Tuning a minibinder against an N-acetyltransferase domain

The target was an N-acetyltransferase domain-containing protein, and the starting design was a helical minibinder of 70 residues. The structures here were all modelled, so every effect on binding is a prediction and none is a measurement.

Target sequence: MALSAPEPLNAGHDVSQFSCGKPALDHWLKTRALSNQERGFTVVMVVHDAGRVIGYYGLAPTAVLPTAMPRSIKTGQPPNPVPCLLLGQLATDQGWAGQGIGTGLLAHALTRCVQGAKLIGGRALIVNAIDPDAASFWRRRGFLPSKDDQLVLFRSIADIAASLDAGEVRK

Starting design: DVFEKLEKLSLEELKKLFAEIMKYIYEKGYLPSAAEYKRIMKNAKEIKSKENMLNFMRIYAKFIKEYFSQ

Predicted complex (target, then binder):
């Protein structure tokens, strides 16, 4: 078993057997992800076992209005609108559940969003939760709900960066 | 360049055009999800100034360029 590190999706990866239990995320990976990657709309990172994709996430730029942001993230005078990054997808194949792949993908995504924010700007990372259970998952991971929609959640890039630095210091 | 032409439009013309663009982009499968499409459109409706609308559209410039390349 030779699991890859996260790497950009390309045409050589096999997505045909991917099944994460959420049909929309399966469908997007199989039918939309490569085109989005190649056109630069979403950066798609995958983990694979000998070319077979078993987990992925997507990052894309997006915007948020200051009125929707939690006060703790809206420090200072942010631009209007606020440039942000979207973690649009995060999924792991059901056959690989319980092996830390999803946790590893999220950690990689957090690192990449801090790096991306340094290059092109961005105040926060956003997720769109499908339902309240999904929103609870994100709240447990330090994301705060929007003032306007409890299913839209934010985590500041500064907070993410501080969390990653704390981990490095411990090591 | 495209934004030079957009700067000549009114706020309401910009909103109408942006809605047309993002509908096309969504239908092509270029957005991450239906939820993101709805969020973007809700935000666009709430913008009150032309300056802010143009700045909002600049964040989605790749989509706007894609639309006009068709």

The binder met the target through its third and fourth helices and nearby loops. Binder Gly29, Tyr30 and Pro32 formed a loop that touched the target's Asn36, Arg39, Phe41, Leu86 and Gln89. Helix 3 lay across the target's strands, contacting Thr62, Ala63 and Asn128 and reaching Leu65 at its far end. Helix 4 ran from the target's Asn80 and Pro81 to its Arg39 and Phe41. Each variant was made from the best design so far, the incumbent, and compared with it.

1. Y24D improved the modelled interface and became the incumbent. Position 24 lay in binder helix 2, where neither tyrosine nor aspartate kept up any contact with the target. An effect on the binder's own fold or charge was possible, but the contacts did not explain the gain.

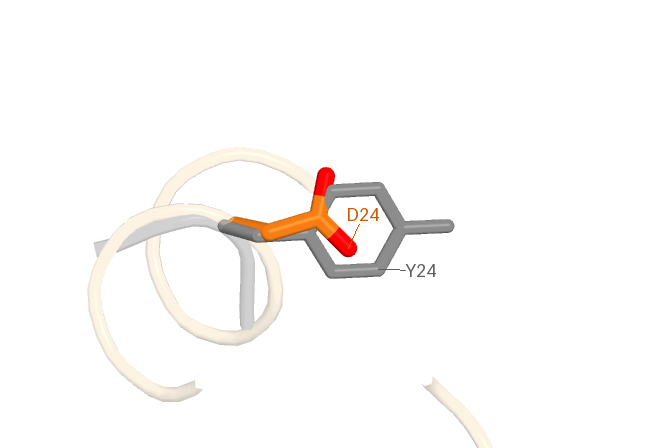
Y24D, with no target residue near enough to draw; the close-ups show the old side chain in gray, the new one in orange and target residues in blue. In every panel, a dashed line is a polar contact in that particular model; some don't hold up in repeat predictions, and the text doesn't count them.

2. E66Y made no real difference in silico and was not kept. Binder Glu66, in helix 4, had formed a salt bridge with target Arg39 and rested against target Phe41. Tyrosine gave up the salt bridge but packed against both residues, so its broad ring may have made up for the missing charge.

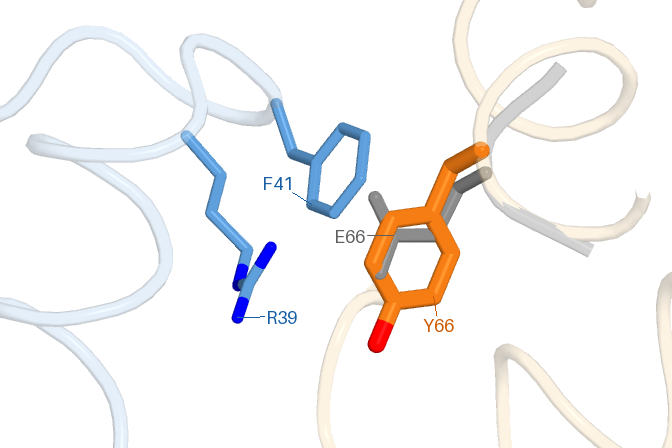
E66Y beside target Arg39 and Phe41.

3. F56P was predicted to bind far worse and was discarded. Binder Phe56, in helix 4, had nestled against the target's Ala63 and Pro81, whereas the variant could not be placed reliably on the target. Proline lacks the backbone NH that a helix uses for hydrogen bonding, so it probably distorted this one.

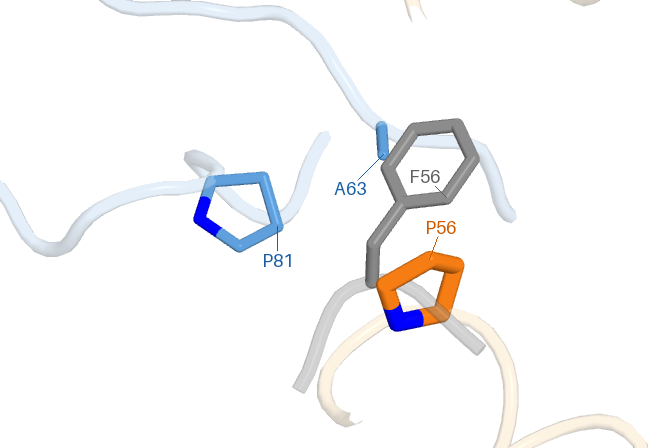
F56P laid onto the earlier design's pose, with target Ala63 and Pro81.

4. F56L outperformed the incumbent in silico and replaced it. Leucine stayed against target Pro81 but no longer reached Ala63. Nearby, binder Asn43 gained a hydrogen bond to the backbone of target Ala63, while binder Ile59 lost its packing on target Thr62. A smaller hydrophobic residue that suits helices may have let helix 3 settle against the target's strand.

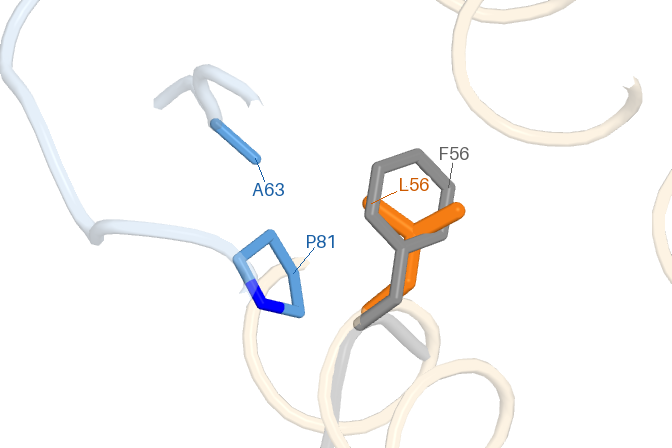
F56L next to target Ala63 and Pro81.

5. E36D brought a large predicted loss and was dropped. From helix 3, binder Glu36 had hydrogen-bonded to the target's Thr62 and Asn128 and packed against Leu86. Aspartate kept only the packing. Binder Arg39 also lost touch with target Val152, and binder Tyr60 with target Ala63. The charge was unchanged, which suggested that a side chain shorter by one carbon could not reach its polar partners.

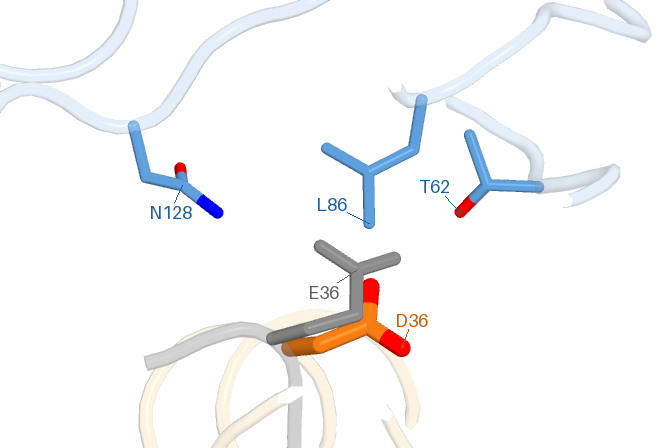
E36D among target Thr62, Leu86 and Asn128.

6. P32S left predicted binding about level, so proline stayed. In its loop, binder Pro32 had leaned on target Leu86 and made a backbone hydrogen bond to target Gln89. Serine preserved the hydrogen bond without the packing, implying that the ring's contact mattered little.

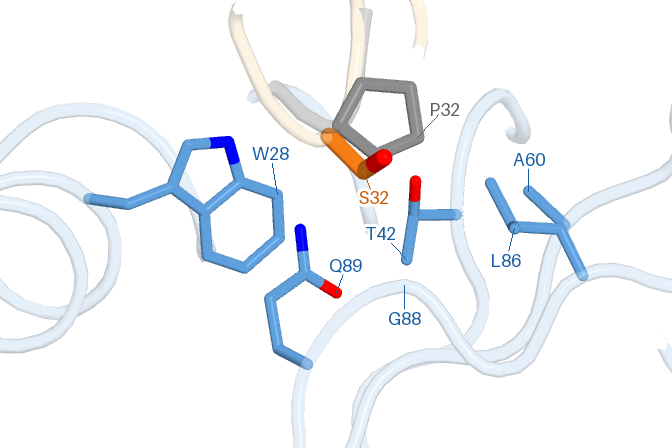
P32S with surrounding target residues, including Trp28, Leu86 and Gln89.

7. E46Q was expected neither to help nor to hurt, and was set aside. Binder Glu46, in helix 3, had packed against target Leu65 while lying close to the like charge of target Asp148. Glutamine kept the packing and removed that pairing. Any repulsion was apparently mild, as it can be where water screens the charges.

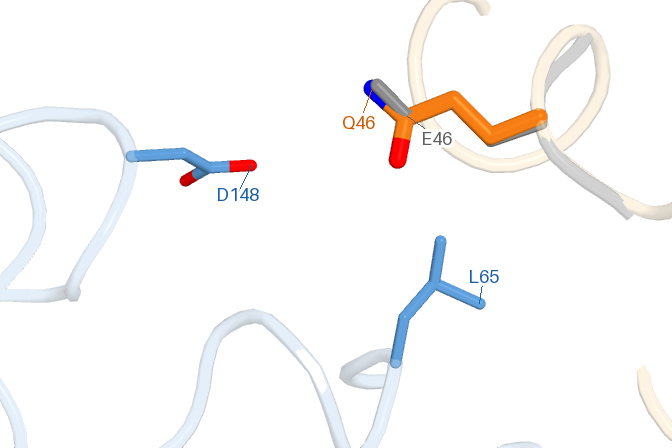
E46Q near target Leu65 and Asp148.

8. With E36Q the modelled interface deteriorated, and Glu36 was retained. Glutamine still touched target Leu86 and hydrogen-bonded to Thr62, but the bond to Asn128 disappeared. Binder Arg39 also lost its hydrogen bond to the target's Ala63 backbone and its contact with Val152. Alongside the larger loss with aspartate, this suggested that the site needed both glutamate's length and its carboxylate.

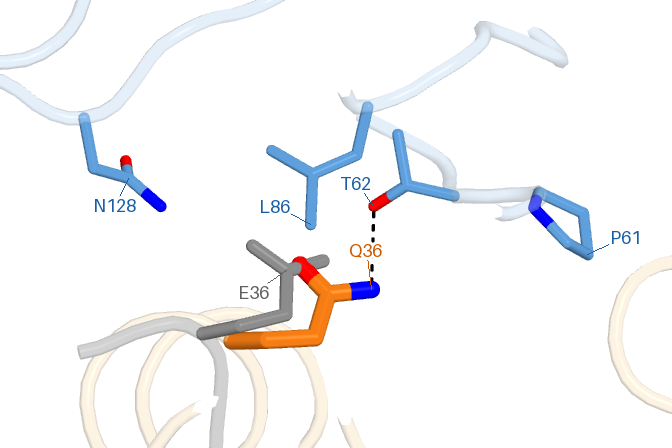
E36Q with target Pro61, Thr62, Leu86 and Asn128.

9. F63Q gave a predicted gain and joined Y24D and F56L in the incumbent. Like the phenylalanine before it, glutamine packed against target Phe41 from helix 4. The changes came elsewhere: binder Ile59 picked up the target's Pro61 and Thr62 and left Pro81, while binder Tyr60 lost its packing on Thr62 and its hydrogen bond to the Ala63 backbone. The slimmer side chain may have allowed the helix to reseat, though this mixed exchange did not clearly account for the gain.

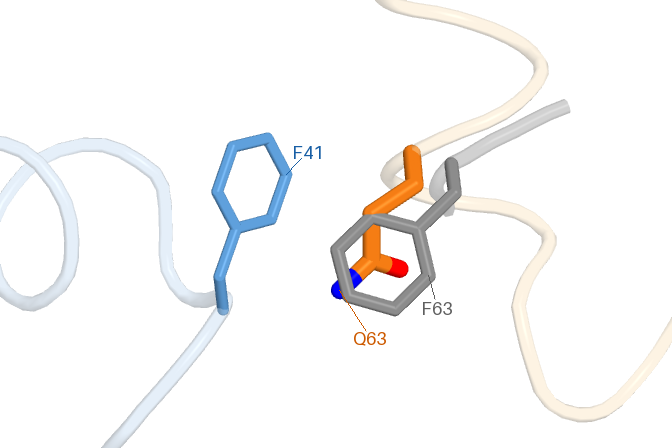
F63Q against target Phe41.

10. P32S, now made in the incumbent carrying Gln63, was predicted to bind about as well and was not adopted. Once more the backbone hydrogen bond to target Gln89 survived and the packing on Leu86 went. The tolerance for serine thus held in both backgrounds.

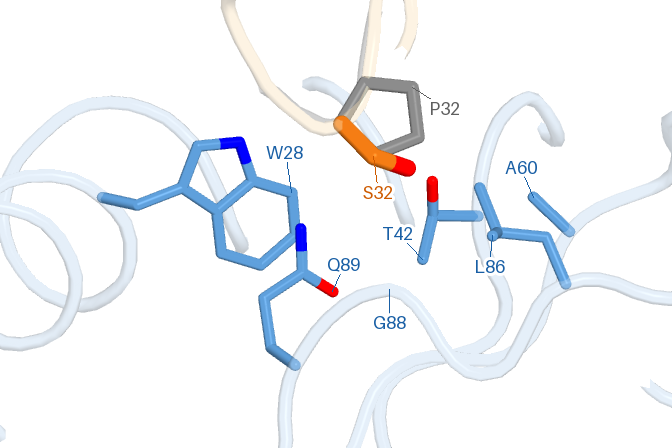
P32S in the Gln63 background, with target residues including Trp28, Leu86 and Gln89.

11. E66Y, revisited in the same background, performed on a par with the incumbent in silico, and glutamate remained. Tyrosine again traded the salt bridge for packing on target Arg39 while staying against Phe41. This time binder Ala35 also lost contact with target Asn128, at no evident net cost.

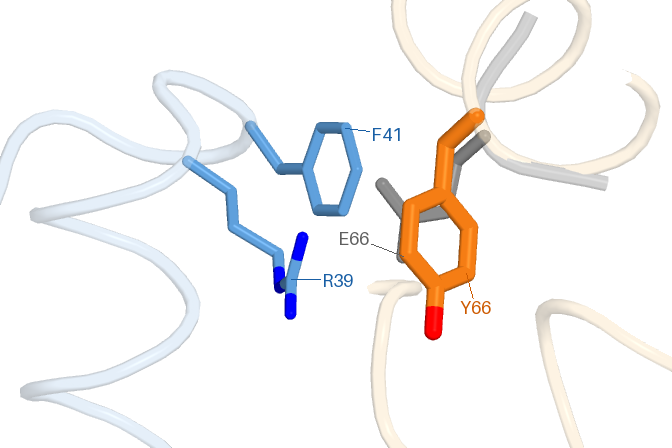
E66Y in the Gln63 background, beside target Arg39 and Phe41.

12. E36K underperformed badly in silico and was rejected. Binder Glu36 had engaged the target's Thr62, Leu86 and Asn128, but with lysine no dependable bound arrangement emerged. Lysine is longer, positively charged and unable to accept hydrogen bonds through its side chain, so it probably failed to fit a site suited to a carboxylate.

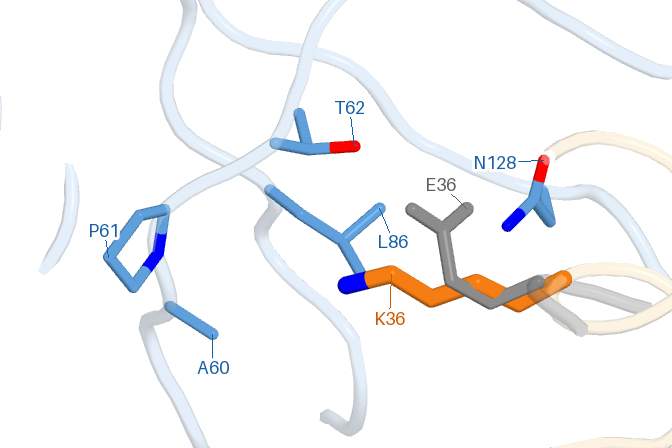
E36K laid onto the earlier design's pose, with target residues including Thr62, Leu86 and Asn128.

13. Y30G was expected to hurt binding, and the incumbent stood. From its loop, binder Tyr30 had hydrogen-bonded to target Arg39 and packed against both Arg39 and Phe41. Glycine only grazed these residues and target Asn36. Binder Lys62 gained packing on target Gly40, and binder Glu46 no longer sat close to target Asp148, but neither change evidently made up for the missing ring. Glycine may also have loosened the loop.

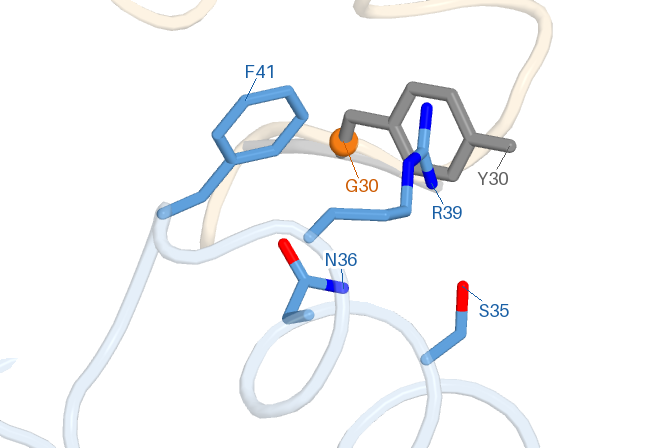
Y30G facing target Ser35, Asn36, Arg39 and Phe41.

14. A61S left the modelled interface essentially unchanged and was not carried forward. Although position 61 belonged to binder helix 4, neither alanine nor serine made lasting contact with the target. The added hydroxyl had no apparent partner across the interface.

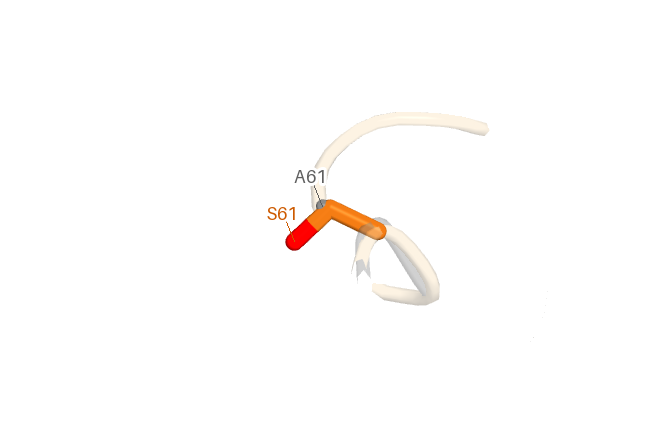
A61S, with no target residue near enough to draw.

15. K62I was predicted to bind worse, so lysine was kept. Binder Lys62, in helix 4, had rested on target Phe41 and hydrogen-bonded to the backbone of target Gly40. Isoleucine retained only the packing. Lysine's hydrocarbon stem and amino tip seemed to serve this spot better than a purely hydrophobic, branched side chain.

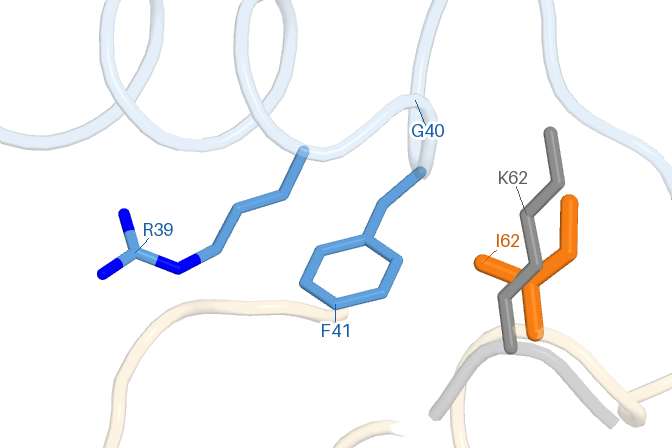
K62I beside target Arg39, Gly40 and Phe41.

The best design overall carried Y24D, F56L and F63Q. It was predicted to bind far better than the start, with a confidently modelled interface that also included a salt bridge between binder Lys42 and target Asp148.

Final design: DVFEKLEKLSLEELKKLFAEIMKDIYEKGYLPSAAEYKRIMKNAKEIKSKENMLNLMRIYAKQIKEYFSQ

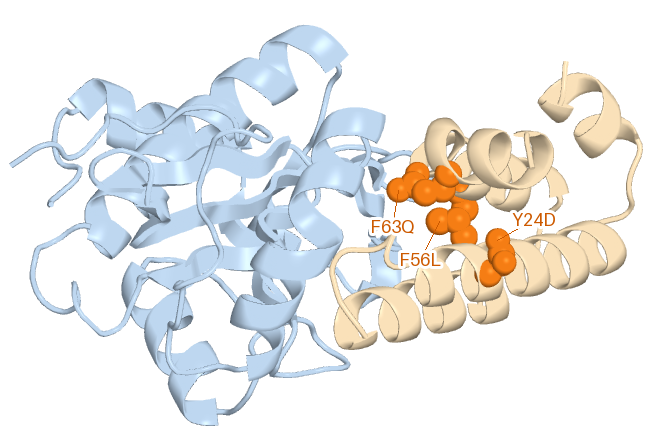
The final complex, with the target in pale blue, the binder in pale orange and the side chains that differ from the start as orange spheres.

For this target, the predictions favored above all a glutamate at binder position 36, reaching the target's Thr62 and Asn128. Shortening it, neutralizing it and reversing its charge were all expected to hurt. Around the target's Gly40, Phe41 and Arg39, the models preferred side chains that both pack and hydrogen-bond, namely the binder's Tyr30 and Lys62, over glycine and isoleucine respectively. Binder Arg39, Asn43, Ile59 and Tyr60 also contacted the target's Thr62 and Ala63 region, though they were never substituted.

Along binder helix 4, the predictions favored leucine at 56 and glutamine at 63 over phenylalanine, and strongly disfavored proline at 56. Away from the interface, they preferred aspartate to tyrosine at 24. Binder positions 32, 46, 61 and 66 tolerated the substitutions tried, with no predicted benefit.